# Shaping an antibody Fv against an archaeal single-stranded DNA-binding protein

The target is a single-stranded DNA-binding protein from Archaea. The binder is an antibody Fv with a heavy chain (HC) and a light chain (LC), each numbered sequentially from its first residue.

Target sequence: MKKNKQEYETNETLVVVEERVGNTPEKKFRAGAVSATVWANRGQNQQGEPTEYKTISLERNYTDKEGKWQSTNSFRVNDLPKAKLVLEKAYEFLVLSA

Starting design, the first reference: VH: EVQLQESGAELMKPGASVKISCKATGYNFIKYDIEWIKQRPGHSLEWIGEIFPLYGLTYYNEKVKGKVTFTADASSNTAYMQLSSLTSEDSAVYYCARLEGGESYWGQGTTLTVSS VL: DIELTQSPATLSVTPGDSVSLSCRASQSVNADLHWYQQKSHESPRLLIKYASQLESGIPSRFSGSGSGTDFTLSINSVETEDFGVYFCQQEYAELITFGGGTKLDIK

Modelled complex:
């Protein structure tokens, strides 16, 4: 078996094969019905080494016509002050805890 | 260190009103929801509602409509819950809490006793 | 409202036993479910956050599992300090709700 393949190493932490750690949030920041959730995900770099990276989801919860709680990524003007706040907290968490 | 300190026990007569305080220290008070929770003896925890102090926004459990009012004083880092028209059903321990994002900071509880 | 139904209501065990406590939600709450312990005359103490994440300072004999509507708190080898009432709480909705509790008693 010959071993002459040269592969270029990249500095990027690539999201090639992803799976959320346990499908549970690392941290959730809430202001009323608005939340920013930080997720820890697992992947591999180009050399197959395990890597971890974070993603953020922003959601608003509301009740539908049947009274069930739902989430949406659509925001009304009055939701934006809370959305701004929770994104700020999520960013600070990621930057300060890195 | 985050701490929530509630006011002391209250003994009240039916029909009166009472105001329970929750003083917060160790964090930026106005940027976090404060939750209020009721627990009657031998019962589970019942969420009453919340206030977001920065905007004074409140959200109440439908089961307590007309019974409770939340306020907050940013200058003293203190949240308040007022209960009106007291009955024996209002006898309980009342907690304030900060429960955002899987964090759990609870006041020590305020025991309210309503008796004739 | 999202109802959380806990079972059993009471569980009597001997120290050293292993137990599982159930919490069922009336709709999916994803993984936004937390477990608390409450001892007499004390504020609730967080044990497990987001269904399965052990809170700092909590003994490793506690563990949690589940997602969506069915959740389990497990205690391996119960100790005498573990007796008390256990509550689940969902954080999915703005309207927070708690389960009715499971009392863990010494046999």
């Amino acid at each position: 078996m010959k071993k002459n393949k040269q592969e270029y190493e990249t500095n990027e932490t690539l999201v090639v094969v992803e799976e959320r750690v346990g499908n549970t949030p690392e941290k959730k920041f809430r202001a009323g019905a608005v939340s920013a959730t930080v997720w820890a995900n697992r992947g591999q770099n180009q050399q197959g080494e395990p890597t971890e990276y974070k993603t953020i989801s922003l959601e608003r919860n509301y009740t539908d016509k049947e009274g069930k709680w739902q989430s949406t990524n659509s925001f009304r003007v009055n939701d934006l002050p809370k959305a701004k706040l929770v994104l700020e907290k999520a960013y600070e968490f990621l930057v300060l805890s890195a | 260190e985050v701490q929530l300190q509630e006011s002391g026990a209250e003994l009240m007569k039916p029909g009166a009103s009472v105001k329970i305080s929750c003083k917060a220290t160790g964090y930026n008070f106005i940027k976090y929801d404060i939750e209020w929770i009721k627990q009657r003896p031998g019962h589970s925890l019942e969420w009453i509602g919340e206030i977001f102090p920065l905007y004074g926004l409140t959200y109440y459990n439908e089961k307590v409509k007309g019974k409770v009012t939340f306020t907050a004083d940013a200058s003293s880092n203190t949240a308040y819950m007022q209960l009106s028209s007291l009955t024996s059903e209002d006898s309980a321990v009342y907690y304030c809490a900060r429960l955002e994002g899987g964090e759990s900071y609870w006041g020590q509880g305020t025991t309210l006793t309503v008796s004739s | 409202d999202i109802e959380l139904t806990q079972s059993p209501a009471t569980l009597s065990v001997t120290p050293g036993d292993s137990v599982s406590l159930s919490c069922r939600a009336s709709q999916s709450v994803n993984a936004d479910l937390h477990w608390y312990q409450q001892k007499s005359h004390e504020s609730p103490r967080l044990l497990i956050k987001y269904a399965s994440q052990l809170e700092s300072g909590i003994p490793s004999r506690f563990s949690g599992s589940g997602s969506g509507t069915d959740f389990t708190l497990s205690i391996n080898s119960v100790e005498t300090e573990d007796f008390g009432v256990y509550f689940c709480q969902q954080e999915y909705a703005e309207l927070i709700t708690f389960g009715g509790g499971t009392k863990l008693d010494i046999k």

The structures and the binding effects described here are all calculated; none has been measured.

The site combines strands, a short loop and a helix. Its strands present basic residues K27, K28 and R30 alongside the aromatic W39 and W69, with acidic E59 nearby. The helix adds P81, K82, L85, E88 and K89. In the starting model, HC covers the helix and the K27–R30 strand, while LC covers P25, K28 and W69. Each candidate below is compared with the current reference and replaces it only if it is predicted to be better.

## LC E94Q and LC I96L

Problem: Two CDR-L3 substitutions arrive together, one removing an acid and one reshaping an aliphatic side chain. Do they help?

Solution: The predicted effect is positive, and the candidate becomes the reference. E94 packs against target G32, A33 and W69. Q94 keeps that packing, and its backbone now hydrogen-bonds to R30 and N61. I96 has no steady contact, and L96 only grazes R30. Nearby, LC E91 gains a salt bridge with R30. A neutral polar side chain seems adequate at 94, but the two substitutions share the credit.

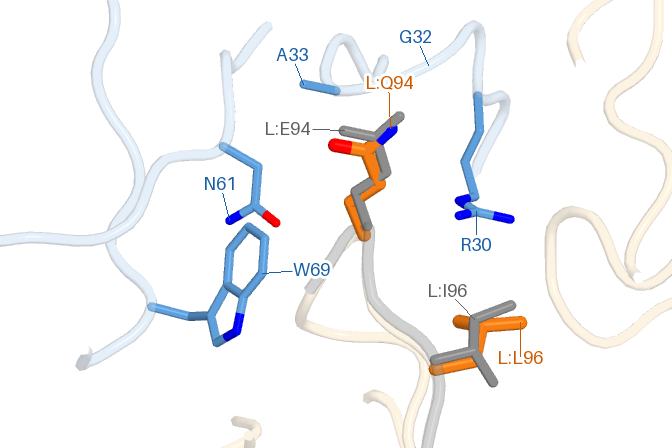
LC E94Q and I96L near target R30, G32, A33, N61 and W69, with old side chains gray, new ones orange and target residues blue. Here and below, any dashes link polar atoms that lie close in one sampled model; the text counts only contacts that most of the models share.

## HC D33E and HC E103M

Problem: In CDR-H1 an acid grows longer, while in CDR-H3 another acid becomes methionine. What is the net result?

Solution: This pair is computed to be unfavorable, so the reference stays. E33 keeps the side-chain hydrogen bond to the G32 backbone and adds a salt bridge with target R30. However, HC E35 loses its own bridge to R30, and M103 gives up E103's salt bridge with K27. Methionine cannot pair with a lysine's charge, which may explain part of the loss, though HC E100 now reaches K27.

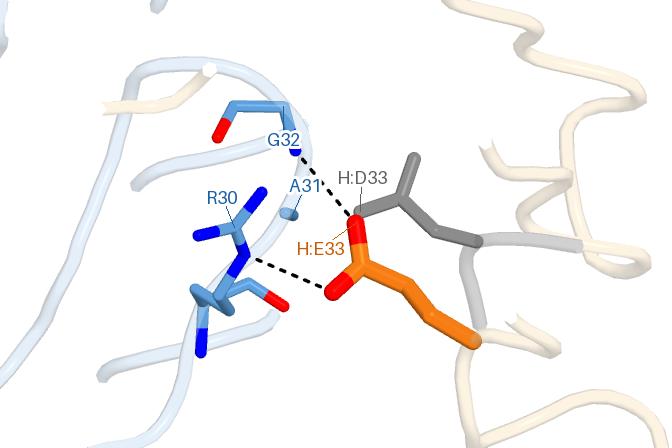
HC D33E near target R30, A31 and G32.

## LC L96F

Problem: Does a larger, aromatic side chain at this CDR-L3 position improve on leucine?

Solution: No real change is predicted, and the reference is kept. L96 grazes target R30, whereas F96 packs against it properly. LC Q53 also gains a hydrogen bond to T24, but the backbone of LC E91 loses one to K28. These gains and losses may offset each other.

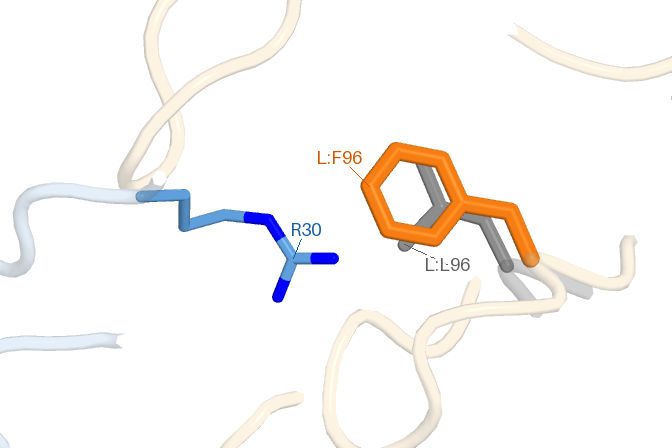
LC L96F beside target R30.

## LC D32F

Problem: What if the acid at this CDR-L1 position becomes a large aromatic?

Solution: The substitution is expected to enhance affinity, and it is carried forward. D32 forms a salt bridge with target K28. F32 gives that up and packs across P25, K28, T37 and W39. The likely reason is that a broad aromatic side chain suits the nonpolar surface of P25 and W39 better than a small charged one.

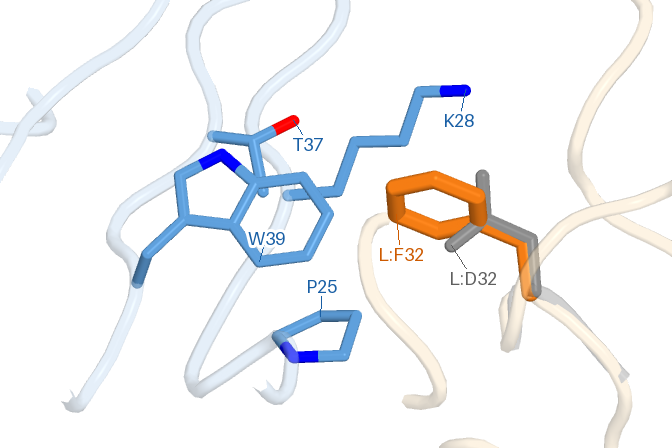
LC D32F among target P25, K28, T37 and W39.

## LC L95T

Problem: Can a small polar residue replace leucine in CDR-L3?

Solution: The predicted effect is neutral, leaving the reference in place. L95 packs on target W69; T95 does too, and adds a hydrogen bond to it. Since the packing survives, the position appears tolerant, and the extra bond brings no predicted gain.

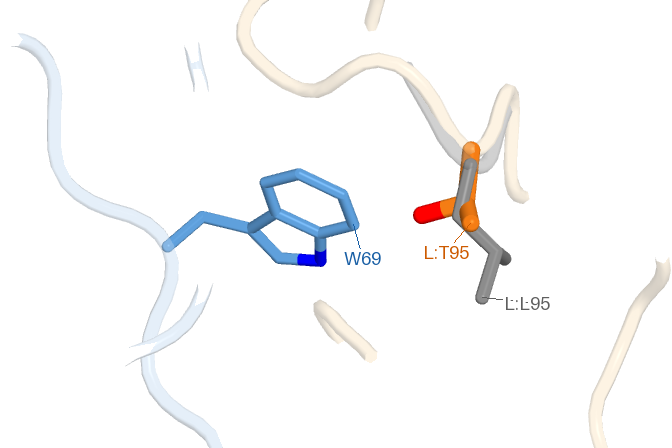
LC L95T against target W69.

## LC E91D

Problem: Aspartate carries the same charge as glutamate but is shorter. Is it an adequate stand-in here in CDR-L3?

Solution: It is computed to be unfavorable, and the reference is unchanged. E91 packs on target R30 and forms a salt bridge with it, while its backbone hydrogen-bonds to K28. D91 retains only the backbone bond. The shorter side chain probably falls short of R30, so charge alone is not enough.

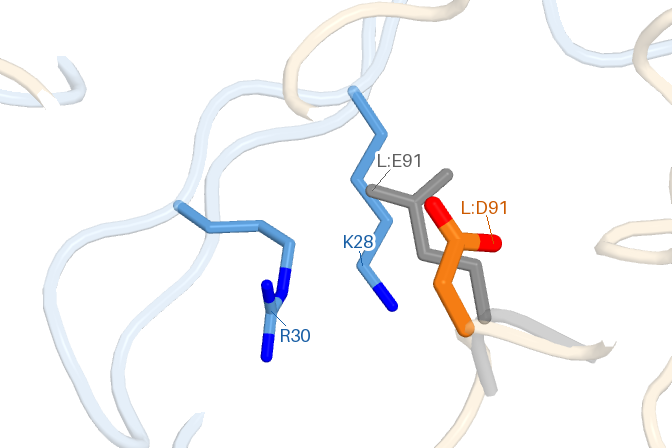
LC E91D near target K28 and R30.

## LC E91D and LC A93P

Problem: The same aspartate returns, now with a proline two positions along CDR-L3. How does the pair fare?

Solution: The predicted effect is strongly negative, and the reference holds. D91 again lacks E91's contacts with target R30. P93 still packs on W69, as A93 does, but LC Y92 loses its packing there and the backbone of LC Q94 loses its bond to N61. Because E91D alone is less harmful, the proline appears to add damage, perhaps by stiffening the loop.

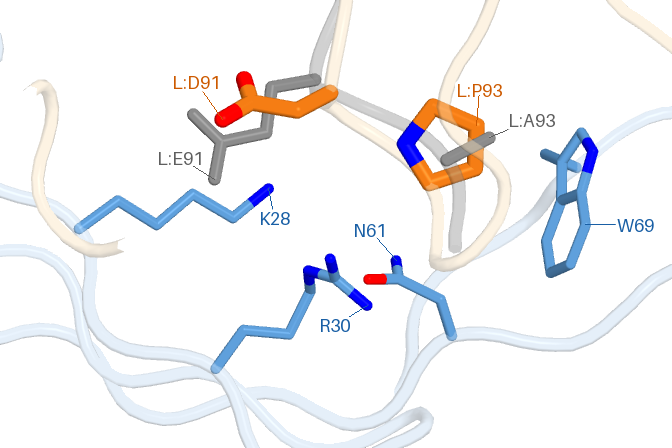
LC A93P and E91D near target K28, R30, N61 and W69.

## HC Y55L and LC Y92F

Problem: Two tyrosines lose their hydroxyls, one in CDR-H2 becoming leucine and one in CDR-L3 becoming phenylalanine. Does it matter?

Solution: Hardly at all, by prediction; the reference remains. HC Y55 packs on target P81 and K82 and hydrogen-bonds to the P81 backbone, whereas L55 only skims both residues. LC F92 preserves the packing on W69 and the backbone bond to K28. The contacts do not show why losing Y55's grip costs so little.

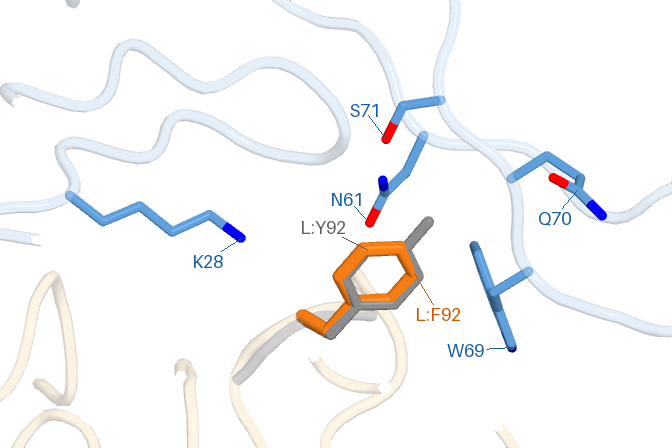
LC Y92F near target K28, N61, W69, Q70 and S71.

## HC Y32P, HC Y55K and HC E100F

Problem: Three heavy-chain loops change at once: proline in CDR-H1, lysine in CDR-H2 and phenylalanine in CDR-H3. Can the interface absorb this?

Solution: The combination is expected to reduce affinity, so it is set aside. P32 loses Y32's packing on target K89. K55 trades Y55's contacts at P81 and K82 for packing on L85 and a salt bridge with E88. F100 loses E100's salt bridge with K89 and its hydrogen bond to the R30 backbone. Losing an acid beside basic residues is a plausible cost, but the three effects cannot be separated.

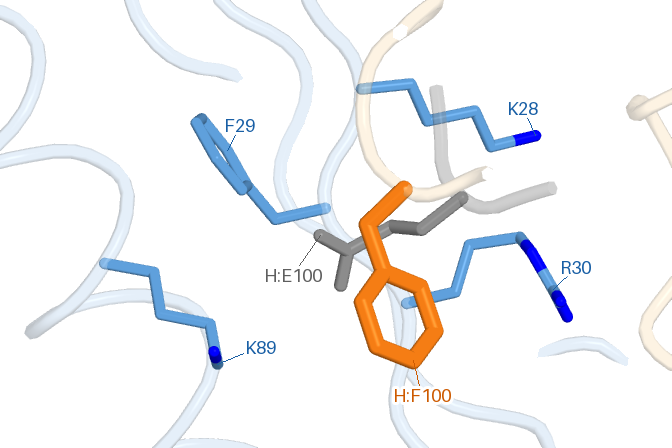
HC E100F near target K28, F29, R30 and K89.

## HC E100L and LC F32L

Problem: Leucine replaces an acid in CDR-H3 and an aromatic in CDR-L1. Is a generic nonpolar side chain enough at both?

Solution: The predicted effect is strongly negative, and the reference stands. L100 packs on target R30 but has no salt bridge with K89. L32 retains only P25 from F32's wider footprint on P25, K28, T37 and W39. LC E91 also loses its contacts with R30. Missing charge at 100 and missing aromatic surface at 32 may both contribute.

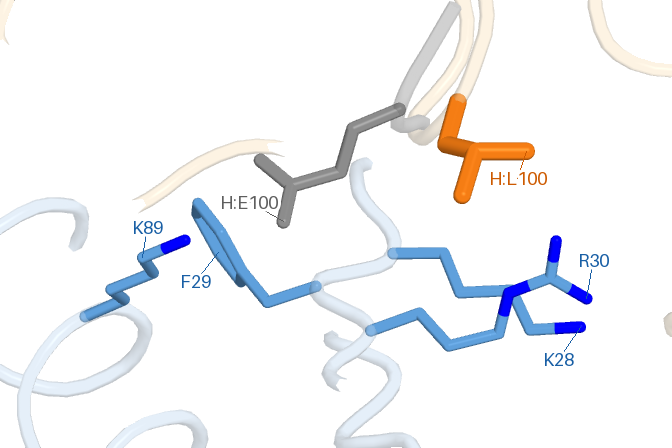
HC E100L near target K28, F29, R30 and K89.

## HC D33N, LC N30R and LC Y92F

Problem: CDR-H1 loses an acid, CDR-L1 gains a base, and phenylalanine is tried again in CDR-L3. Is the exchange worthwhile?

Solution: Yes: it is computed to be favorable and becomes the new reference. HC D33 has a salt bridge with target R30, which N33 merely brushes. LC N30 barely meets W39, while its arginine replacement forms a salt bridge with E59. F92 keeps Y92's packing on W69 and backbone bond to K28. The new pairing of opposite charges at E59 is an attractive explanation, but the credit belongs to the trio.

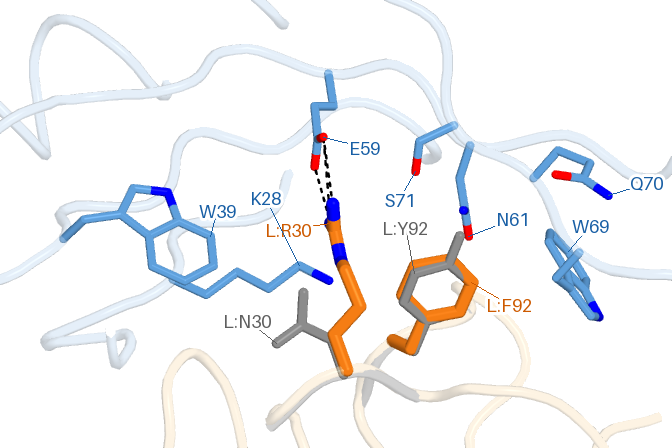
LC Y92F and N30R near target K28, W39, E59, N61, W69, Q70 and S71.

## HC E35K and LC Y50K

Problem: What do two new lysines do, one in CDR-H1 and one in CDR-L2?

Solution: Together they are expected to reduce affinity greatly, and the reference is retained. K35 loses E35's salt bridge with target R30. K50 still packs on P25 and E26 but loses K27, and its side-chain hydrogen bond moves from the K28 backbone to that of E26. The whole pose shifts, and HC E50 loses its own bridge to R30. Adding positive charge to a basic surface probably hurts, though the shares are unclear.

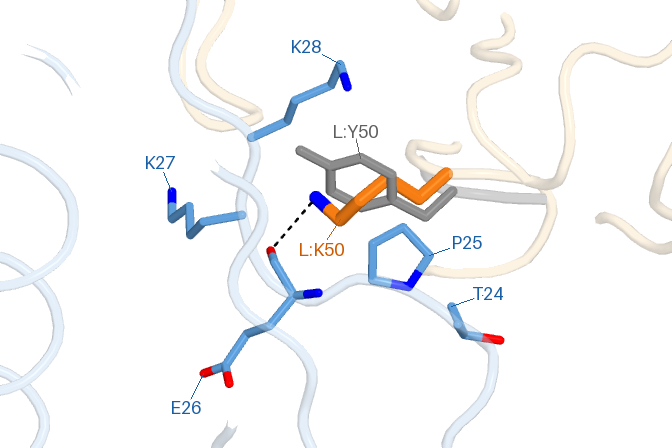
LC Y50K near target T24, P25, E26, K27 and K28.

## HC Y59F and LC F92Y

Problem: One hydroxyl leaves CDR-H2 and another returns to CDR-L3. Does either placement pay?

Solution: The pair is predicted to be neutral, and the reference does not move. HC F59 packs on target W69 just as Y59 does. LC Y92 keeps F92's contacts and adds a hydrogen bond to S71. The aromatic rings may matter more here than their hydroxyls.

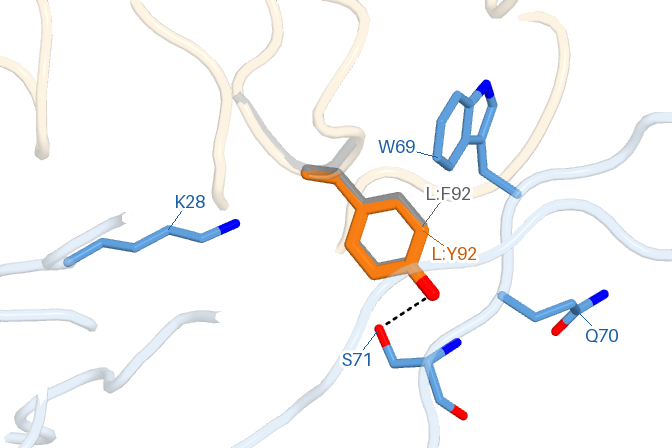
LC F92Y near target K28, W69, Q70 and S71.

## LC A31Q, LC A51S and LC L95T

Problem: Three light-chain positions, one each in CDR-L1, CDR-L2 and CDR-L3, turn more polar. Is there a response?

Solution: Almost none is predicted, so the reference carries on. Q31 packs on target P25 as A31 does, position 51 has no steady contact either way, and T95 keeps L95's packing on W69. With the contacts so well preserved, a flat result is unsurprising.

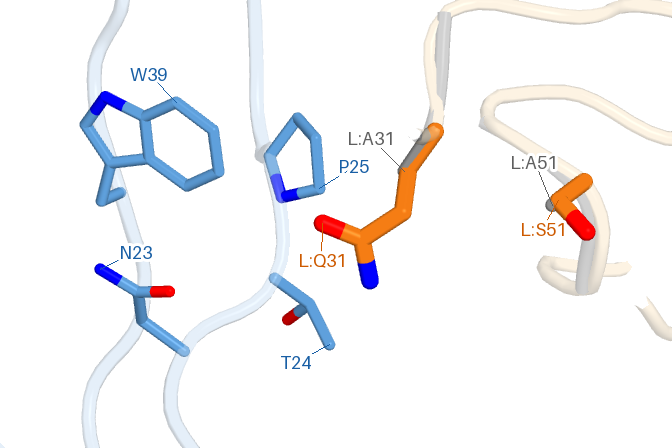
LC A31Q and A51S near target N23, T24, P25 and W39.

## LC F92R

Problem: Can a long, charged side chain take the place of the CDR-L3 aromatic?

Solution: It can, with no meaningful predicted change; the reference is kept. F92 packs on target W69 and its backbone bonds to K28. R92 loses that backbone bond but still packs on W69, reaches Q70, and hydrogen-bonds to N61, S71 and the W69 backbone. The new polar contacts may simply compensate for what is lost.

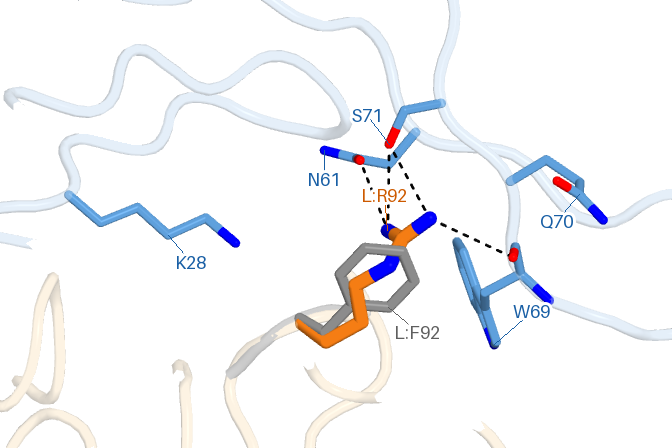
LC F92R near target K28, N61, W69, Q70 and S71.

## HC Y32W and LC L95Q

Problem: CDR-H1 receives a larger aromatic while CDR-L3 swaps leucine for glutamine. Does the added bulk help?

Solution: The predicted effect is negligible, and the reference is retained. W32 keeps Y32's packing on target K89 and adds F29, while Q95 holds L95's place on W69. HC N33 and HC E100 also gain side-chain hydrogen bonds to the R30 backbone. The contacts do not explain why these additions bring no predicted benefit.

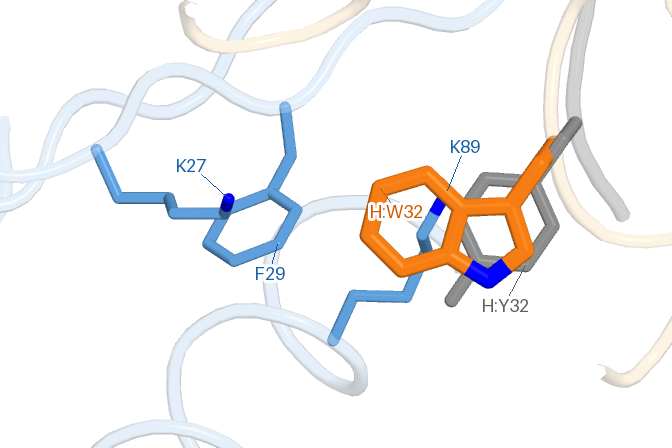
HC Y32W near target K27, F29 and K89.

## The final design

The last reference is the overall best, predicted to be far better than the start. It carries HC D33N and LC N30R, D32F, Y92F, E94Q and I96L.

Final design: VH: EVQLQESGAELMKPGASVKISCKATGYNFIKYNIEWIKQRPGHSLEWIGEIFPLYGLTYYNEKVKGKVTFTADASSNTAYMQLSSLTSEDSAVYYCARLEGGESYWGQGTTLTVSS VL: DIELTQSPATLSVTPGDSVSLSCRASQSVRAFLHWYQQKSHESPRLLIKYASQLESGIPSRFSGSGSGTDFTLSINSVETEDFGVYFCQQEFAQLLTFGGGTKLDIK

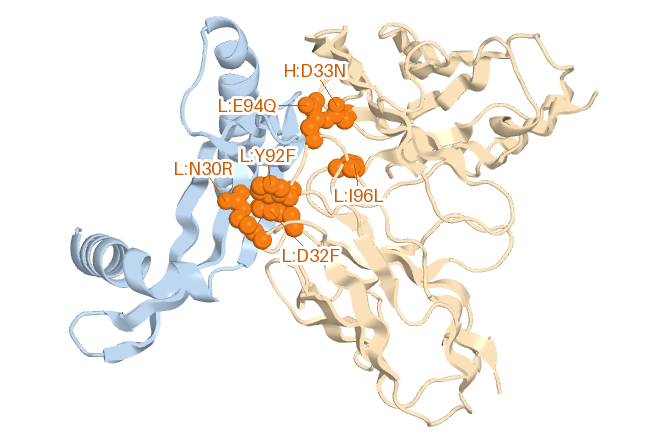
The whole final complex, with the target pale blue, the binder pale orange and the side chains that differ from the start as orange spheres.

## What this target wants from a binder

The predictions favor acids facing the basic strand and helix. LC E91 has the clearest case: it needs glutamate's length as well as its charge to hold target R30. HC E100, which pairs with K89, and HC E35, which pairs with R30, also look worth keeping, although their replacements were tested only in combinations.

LC 32 favors a large aromatic over P25 and W39; phenylalanine beats aspartate there, and leucine appears in a much weaker pair. LC 92 packs on W69 and accepts tyrosine, phenylalanine or arginine. LC 95 tolerates leucine, threonine or glutamine while that packing persists. An arginine at LC 30 can reach E59, a promising but unisolated gain.

The predictions advise against proline at LC 93 and, more tentatively, against lysines at HC 35 and LC 50, beside an already basic surface. They also caution that an extra contact is not automatically an improvement.